The target was a PucR family transcriptional regulator from Actinomycetes, possibly a single domain of it. Its binding site combined an extended stretch of chain near the N terminus with one face of a helix.

Target sequence: MPERVPGAVLGTAPAVPWTRLAEGVRQARLAAEHGRTSGAPVASFADLAGRGLSALLDPETTGAFAEAALAPLVAADRTGPGDLVESLRVWLAAHGQWEPAAARLGVHRHTLRKRIRRAEDLLGRDLDSPGVRAELWLALHPPS

The starting design, a 64-residue minibinder: MSSKERIIEILEALLEKSGGKDERERAVLSRALEDLKERLKNPKEAGSIVFEFGGLIIYIEFDP

A model of the two together, with the target as the first chain:
């Protein structure tokens, strides 16, 4: 683990209207606290937020989550054509829009729809749920 | 270079780059910088300074 920064740390956050000043100050303070524990004496909340939620999670926990969440698809891909994980990734990247995702994958939309239905069945999750989509996006894009 | 020195250097550079900018914002940064320098004369000083500059909220925390 990086060593804690001794002494002073600086955090920033985007300025906010005065009615939300406490939120803005809290964001800047959280950035400073992250920087202190990660070995960076200067940190920006906007940079942390720009990396997404995964930037706030440790890699071991995120990796375990990703493995567990995707295991049924990975297993099915191993014994079949190997297209479920990639089809899900592209479909989520296209915001769940069938035509753009299918075009990127080079398949007809009915083919993609069958793949996503199979993925949904294997995962036992509702892929129309925004929360489920967010969890799967995080699992498919672990922090670097 | 210590984190205190680096932060002072960054704030001094920001103040210099803002030489033709909003006088009120410059005064806020200048006061924050002077406050930080004064408080850091005591190596056991703990606390924080917060202010706005350049569209950002800047929060500085220091401890022994």
């Amino acid at each position: 683990m990086p060593e804690r920064v001794p002494g002073a740390v600086l955090g920033t956050a985007p300025a906010v209207p005065w009615t939300r000043l406490a939120e803005g100050v809290r964001q800047a303070r959280l950035a400073a606290e992250h920087g202190r524990t990660s070995g960076a004496p200067v940190a920006s909340f906007a940079d942390l937020a720009g990396r997404g939620l995964s930037a706030l999670l440790d890699p071991e926990t995120t990796g375990a989550f990703a493995e567990a969440a995707l295991a049924p698809l990975v297993a099915a891909d191993r014994t079949g054509p190997g297209d479920l994980v990639e089809s899900l990734r592209v479909w989520l990247a296209a915001h769940g829009q069938w035509e753009p995702a299918a075009a990127r994958l080079g398949v007809h939309r009915h083919t993609l729809r069958k793949r996503i239905r199979r993925a949904e069945d294997l995962l036992g999750r509702d892929l129309d749920s925004p929360g489920v989509r967010a969890e799967l996006w995080l699992a498919l894009h672990p922090p670097s | 270079m210590s984190s205190k020195e680096r932060i002072i250097e960054i704030l001094e550079a920001l103040l210099e780059k803002s030489g033709g900018k909003d006088e009120r914002e410059r005064a806020v940064l200048s006061r924050a910088l002077e406050d930080l320098k004064e408080r850091l004369k005591n190596p056991k000083e703990a606390g924080s300074i917060v202010f706005e500059f350049g569209g950002l909220i800047i929060y500085i925390e220091f401890d022994p």

All structures and changes in binding described here came from computation, not measurement. Each step altered the current lead, the best design up to that point, and was compared with it.

## Step 1: Along the second strand

Four binder replacements came together: leucine 56 to phenylalanine, tyrosine 59 to aspartate, isoleucine 60 to leucine and glutamate 61 to arginine. Relative to the starting design, predicted binding deteriorated sharply.

All four lay in the binder's second strand, which paired with the target through backbone hydrogen bonds. Binder Tyr59 had rested against target Ala28, Arg29 and Ala32, and binder Glu61 had formed a salt bridge with target Arg36. The variant could not be placed reliably, and no single replacement could be blamed.

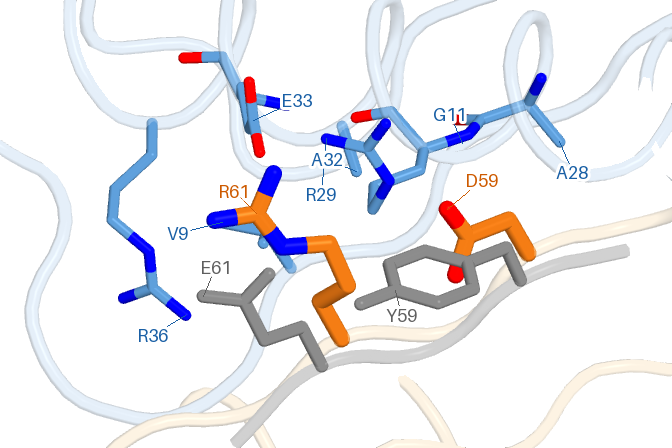
Tyrosine 59 to aspartate and glutamate 61 to arginine, overlaid on the earlier pose near target Ala28, Arg29, Ala32 and Arg36, with old side chains gray, new ones orange and target residues blue. Dashes in these pictures mark polar contacts in a single prediction; a bond that most other predictions lack is treated as absent in the text.

## Step 2: Methionine at 60

The isoleucine 60 to methionine variant was predicted to engage the target less strongly than the current lead. Both side chains lay against target Leu10, and binder Ser3 even added a contact with target Ala8. Possibly the flexible methionine fitted less snugly than the branched isoleucine.

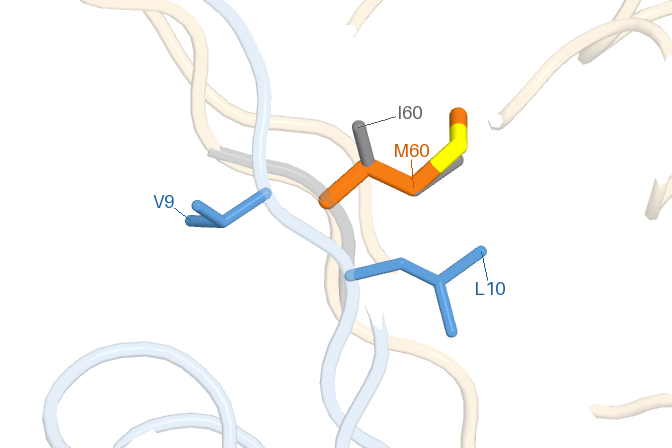
Isoleucine 60 to methionine beside target Val9 and Leu10.

## Step 3: Glutamine at 59

For tyrosine 59 to glutamine, computed affinity showed a large decline, and no dependable pose emerged. Glutamine could in principle have kept the backbone hydrogen bond to target Gly11, so the likelier cause was losing the broad ring that covered the target helix.

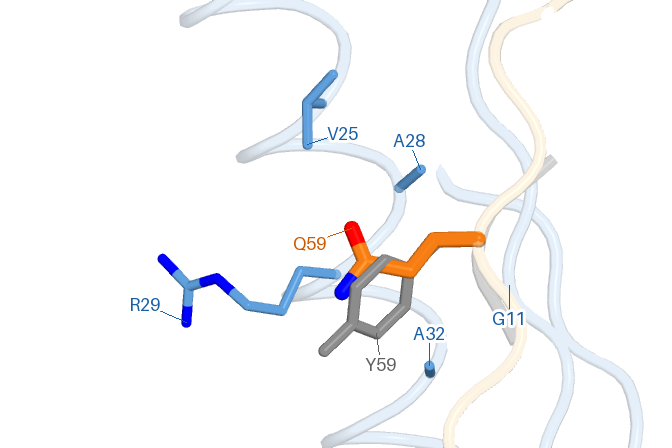
Tyrosine 59 to glutamine, overlaid on the earlier pose near target Ala28, Arg29 and Ala32.

## Step 4: Phenylalanine at 55

Glycine 55 to phenylalanine was likely a setback. This binder loop residue kept its backbone hydrogen bond to target Ala15, but the ring found nothing to pack against. The bulk may have strained a turn that glycine made easily.

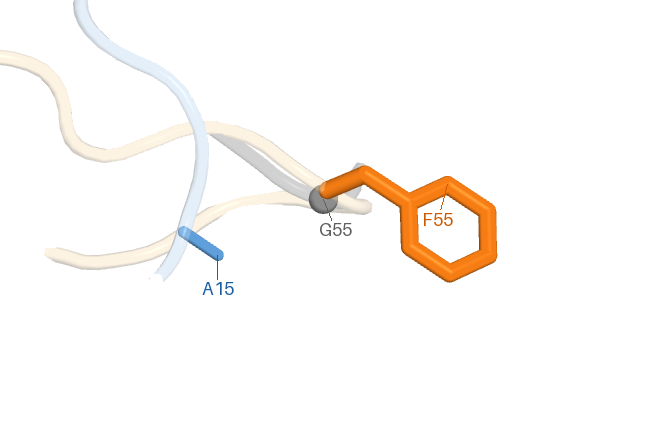
Glycine 55 to phenylalanine beside target Ala15.

## Step 5: Arginine at 59

The predicted consequence of tyrosine 59 to arginine was greatly weakened binding. As with glutamine, the binder's placement became uncertain. A flexible, polar side chain seemed a poor substitute for a ring over target Ala28 and Ala32, and nearby target Arg29 may have repelled the added charge.

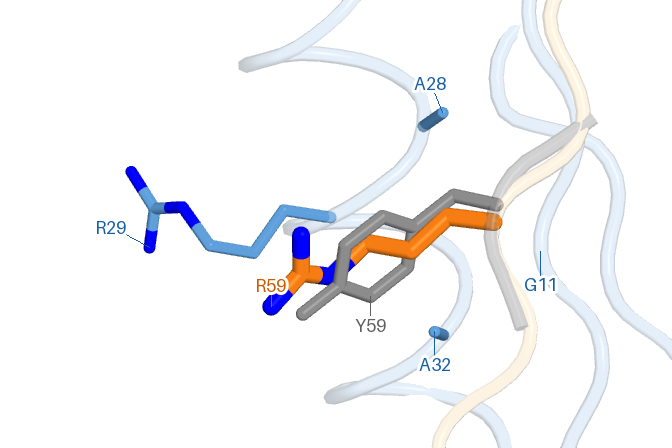
Tyrosine 59 to arginine near target Ala28, Arg29 and Ala32.

## Step 6: Valine at 56

With leucine 56 to valine, binding held about steady in the model. The smaller side chain still met target Thr12 from the start of the binder's second strand, suggesting that leucine's extra carbon contributed little.

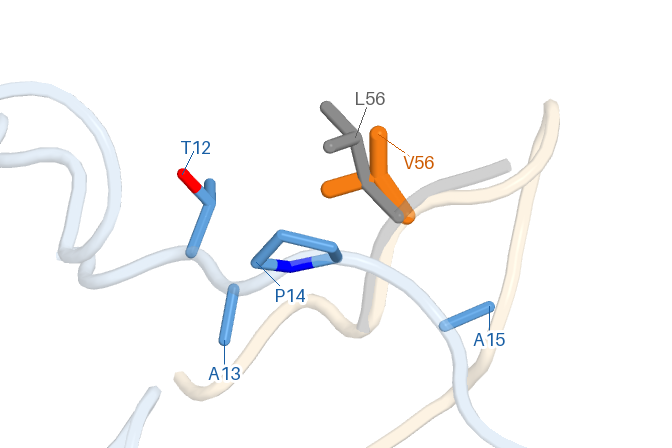
Leucine 56 to valine beside target Thr12 through Ala15.

## Step 7: Lysine at 56

When leucine 56 was changed to lysine, predicted binding improved, and the variant became the current lead. Leucine had packed against target Thr12, whereas lysine only grazed target Thr12 through Ala15. The position evidently tolerated a charge, but the contacts did not explain the gain.

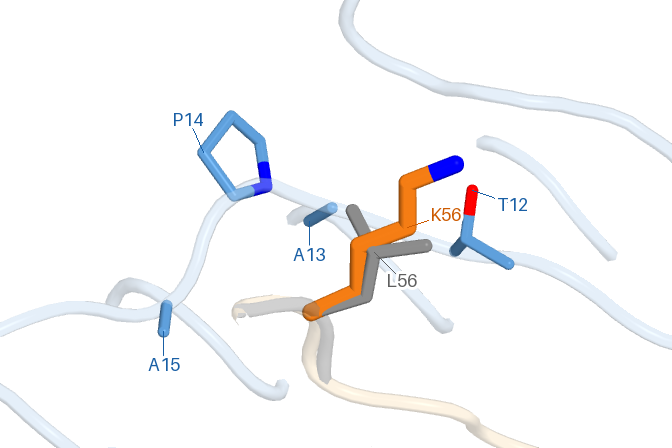
Leucine 56 to lysine beside target Thr12 through Ala15.

## Step 8: Helix, strand and loop

A variant combining leucine 11 to lysine, isoleucine 57 to serine, tyrosine 59 to phenylalanine and aspartate 63 to alanine was predicted to bind far less strongly than the current lead.

No trustworthy pose remained. Binder Ile57 had nestled against target Ala15, Gly24 and Val25, a nonpolar patch that serine would cover poorly. Alanine could not keep binder Asp63's salt bridge to target Arg36, and lysine put a charge near target Leu10. Amid these changes, phenylalanine could not be judged.

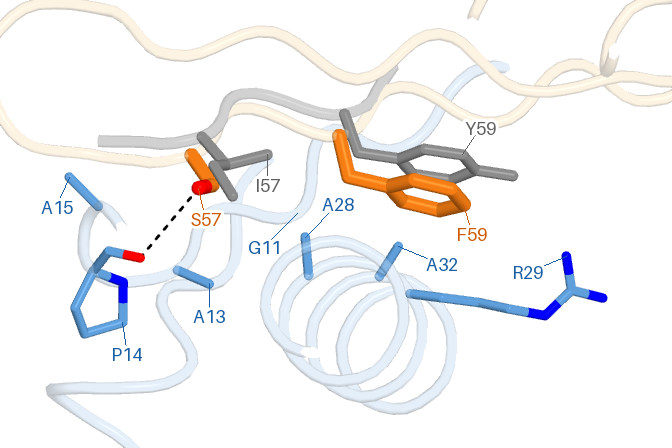
Tyrosine 59 to phenylalanine and isoleucine 57 to serine near target Ala15, Ala28, Arg29 and Ala32.

## Step 9: Proline at 63

Aspartate 63 to proline brought a decline in computed affinity. In the binder's tail, aspartate had made a backbone hydrogen bond with target Gly7 and a salt bridge with target Arg36. Proline, which has neither an amide hydrogen nor a charge, lost both and merely rested against Gly7. Binder Ser3 and Glu61 also lost a hydrogen bond each.

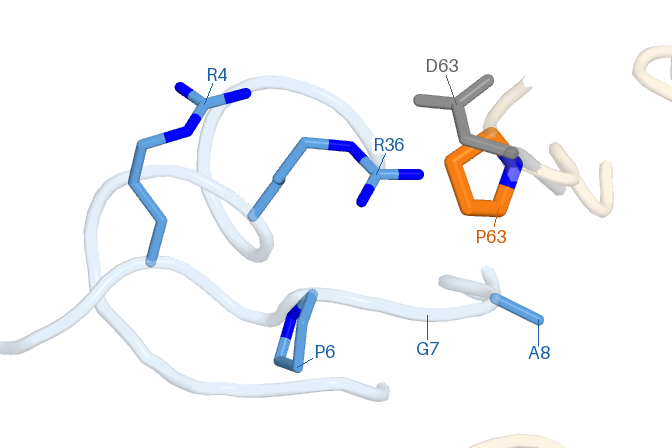
Aspartate 63 to proline near target Gly7 and Arg36.

## Step 10: Helix and both strands

Together, isoleucine 10 to glutamate, glutamate 52 to glutamine, isoleucine 57 to leucine and isoleucine 58 to phenylalanine were a likely improvement. This variant, which kept Lys56, became the current lead.

In the binder's first strand, Gln52 kept its predecessor's contact with target Ala15 and added a hydrogen bond to the backbone of target Val16. Binder Phe58 spanned target Leu10 and Thr12, where isoleucine had reached only Leu10. Binder Leu57 gave up target Ala15 but held Gly24 and Val25, while binder Glu10 made no lasting contact. Binder Ser3 also reached target Pro41, and binder Tyr59 reached target Val25. The extra bond and broader packing plausibly helped, though no replacement was tested alone.

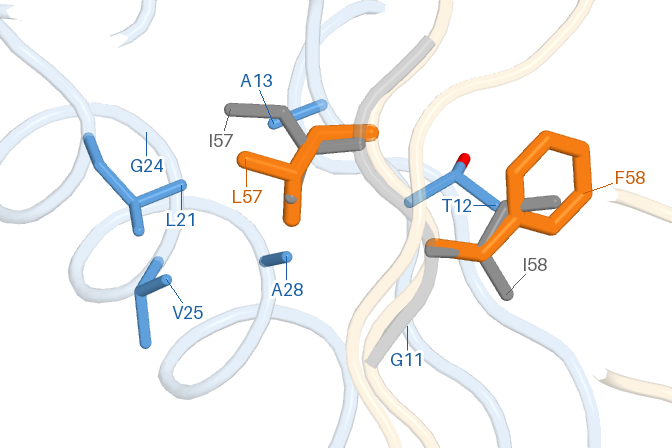
Isoleucine 57 to leucine and isoleucine 58 to phenylalanine near target Thr12, Gly24 and Val25.

## Step 11: Positions 4, 7, 52 and 61

Lysine 4 to alanine, isoleucine 7 to leucine, glutamine 52 to asparagine and glutamate 61 to arginine greatly weakened predicted binding.

Binder Leu7 missed target Val9, which isoleucine had touched, and the shorter binder Asn52 lost the bond to target Val16. Binder Arg61 gained a salt bridge with target Glu33 but set its positive charge beside target Arg36, exchanging one repulsion for another. Any of these might have contributed.

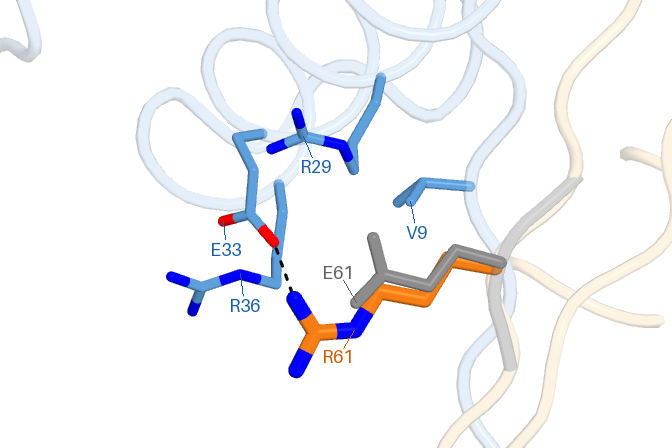
Glutamate 61 to arginine near target Glu33 and Arg36.

## Step 12: Positions 6, 56, 60 and 62

With arginine 6 to histidine, lysine 56 to glutamate, isoleucine 60 to valine and phenylalanine 62 to tyrosine, modelled binding stayed about level.

Binder positions 6, 60 and 62 kept their respective target partners, Pro41, Leu10 and Ala8. Binder Glu56 skimmed the target much as lysine had. Its reversed charge hinted that a positive one was not essential, although opposing effects could have cancelled.

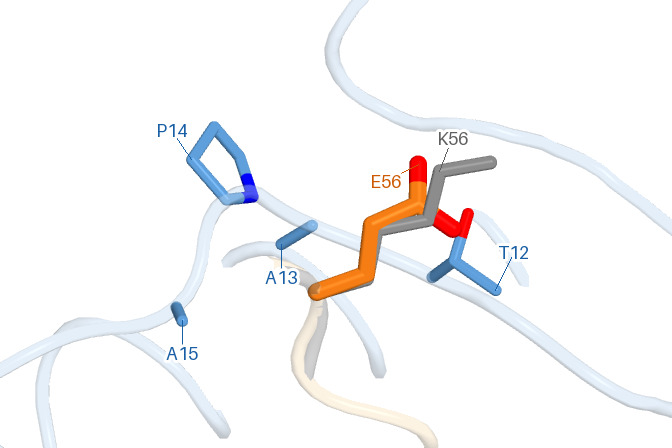
Lysine 56 to glutamate beside target Thr12 through Ala15.

## Step 13: Asparagine at 63

After aspartate 63 was changed to asparagine, predicted binding persisted essentially unchanged. The salt bridge to target Arg36 disappeared, while the backbone bond to target Gly7 stayed. Set beside the proline result, this suggested that the backbone mattered more here than the charge.

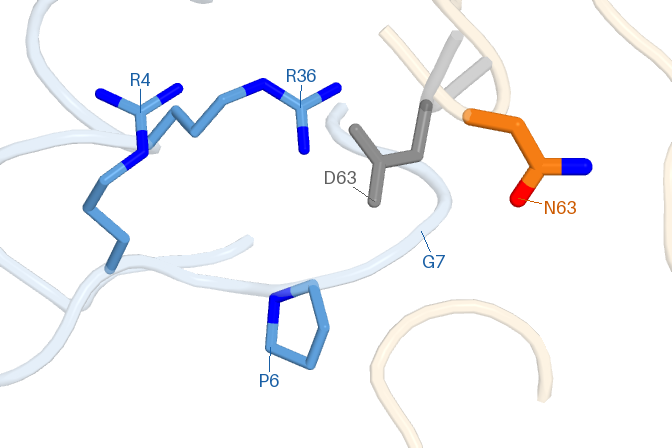
Aspartate 63 to asparagine near target Gly7 and Arg36.

## Step 14: Valine at 60

The isoleucine 60 to valine variant was expected to hold the target less strongly than the current lead. Valine still touched target Leu10 but, one carbon smaller, probably filled the space less fully. The accompanying replacements in step 12 may have masked this cost.

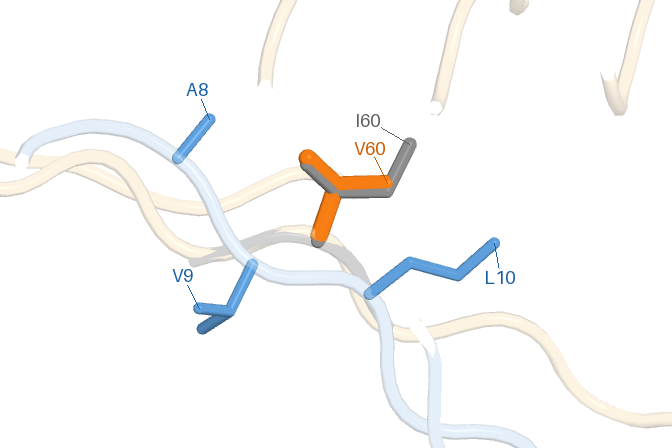
Isoleucine 60 to valine beside target Ala8, Val9 and Leu10.

## Step 15: Positions 6, 52, 56 and 57

For arginine 6 to phenylalanine, glutamine 52 to tryptophan, lysine 56 to valine and leucine 57 to isoleucine, computed affinity fell steeply.

Each new side chain found a target contact: Phe6 added Val42, Trp52 reached Leu21, Val56 met Thr12 and Ile57 regained Ala15. However, binder position 52 lost Ala15 and its hydrogen bond to Val16, while binder Ser3 and Tyr59 lost the contacts gained in step 10. The new nonpolar packing apparently did not compensate.

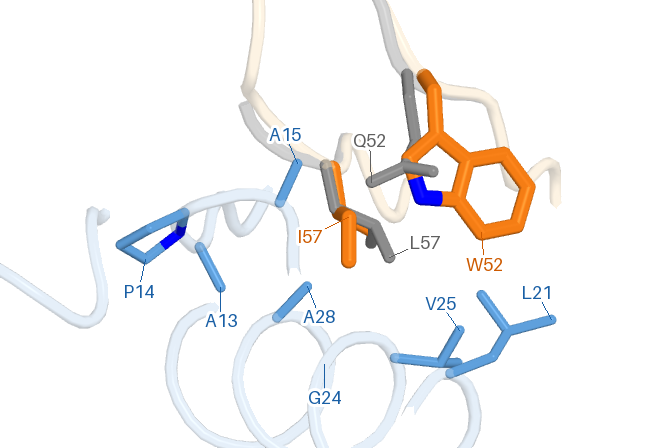
Leucine 57 to isoleucine and glutamine 52 to tryptophan near target Ala15, Leu21, Gly24 and Val25.

## Step 16: Leucine at 60

Isoleucine 60 to leucine was likely a major setback. Contact with target Leu10 survived, but binder Tyr59 lost target Val25, and binder Glu61 lost the hydrogen bond from its backbone to target Arg36. The two isomers differ only in branching, so the altered shape may have unsettled the neighbouring residues.

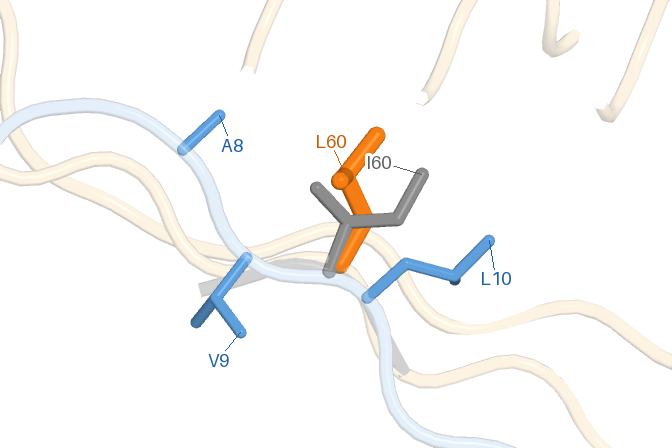
Isoleucine 60 to leucine beside target Ala8, Val9 and Leu10.

## Step 17: Positions 7, 55, 60 and 63

The predicted consequence of isoleucine 7 to valine, glycine 55 to aspartate, isoleucine 60 to valine and aspartate 63 to serine was roughly preserved binding.

Binder Val7 still covered target Ala8, Val9 and Leu10, and binder Val60 still met Leu10. Binder Asp55 and Ser63 kept their backbone bonds to target Ala15 and Gly7, although the salt bridge to Arg36 went. Binder Ser3 moved a hydrogen bond from target Pro6 to Gly7. What offset the cost of Val60 was unclear.

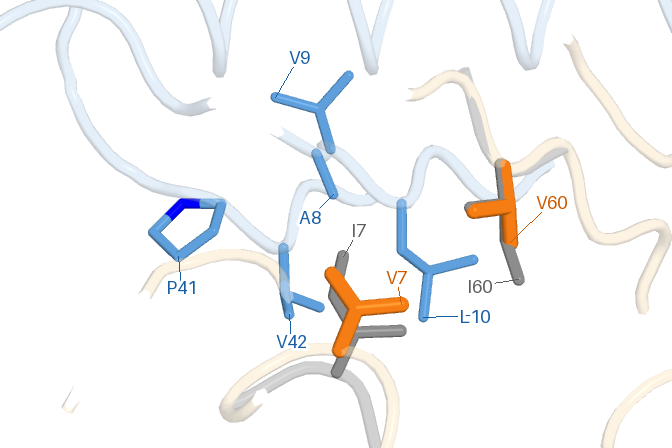
Isoleucine 7 to valine and isoleucine 60 to valine near target Ala8, Val9 and Leu10.

## Step 18: Positions 3, 4, 57 and 61

With serine 3 to glutamate, lysine 4 to proline, leucine 57 to phenylalanine and glutamate 61 to lysine, modelled binding dropped sharply.

No credible pose was found, leaving several possible causes. Binder Ser3 had hydrogen-bonded to the backbone of target Pro6 and Ala8, and proline could have distorted the binder's first helix. Phenylalanine may have crowded target Gly24 and Val25, while lysine brought positive charge toward target Arg36.

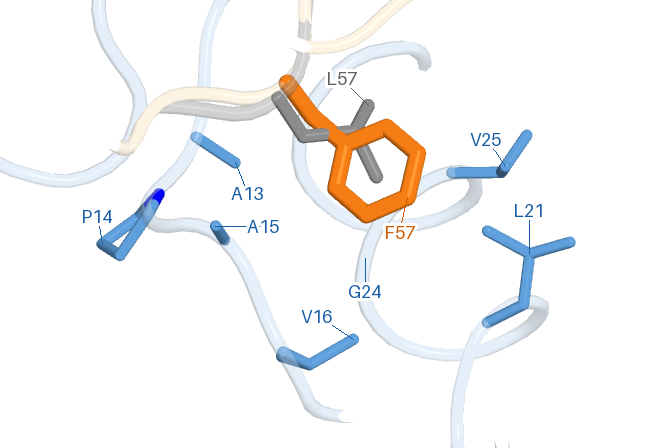
Leucine 57 to phenylalanine near target Ala15, Gly24 and Val25.

## What this target wanted

The best design came from step 10. It carried Glu10, Gln52, Lys56, Leu57 and Phe58, had a confidently modelled interface, and was predicted to bind far better than the starting design.

Final sequence: MSSKERIIEELEALLEKSGGKDERERAVLSRALEDLKERLKNPKEAGSIVFQFGGKLFYIEFDP

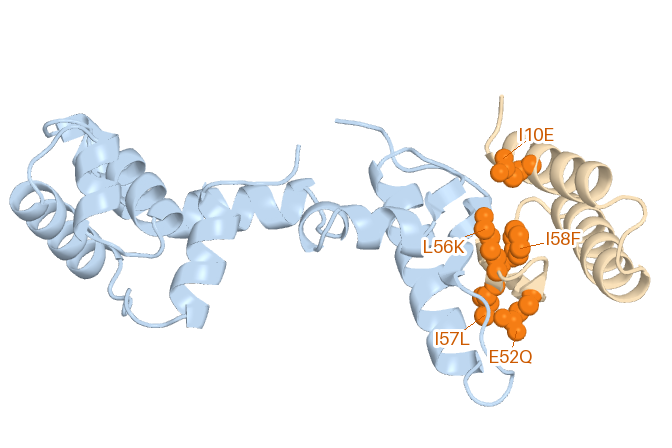
The final complex, with the target pale blue, the binder pale orange and side chains that differ from the start as orange spheres.

The predictions favored an unbroken run of backbone hydrogen bonds, from binder positions 55, 57, 59, 61 and 63 to target Ala15, Ala13, Gly11, Val9 and Gly7. Among binder side chains, the clearest preferences were tyrosine at 59, lying across the target helix, and isoleucine at 60, against target Leu10.

Less directly, they favored a medium-sized aliphatic residue at binder position 57, phenylalanine at 58, glutamine at 52 to reach target Val16, and isoleucine or valine at 7. Position 56 did best with lysine but seemed permissive, and 63 accepted a small polar residue without a charge.

The predictions argued against flexible polar side chains at binder position 59, even conservative replacements at 60, a bulky ring at 55 and proline at 63. Positive charge at 61 also looked best avoided, though it appeared only alongside other replacements.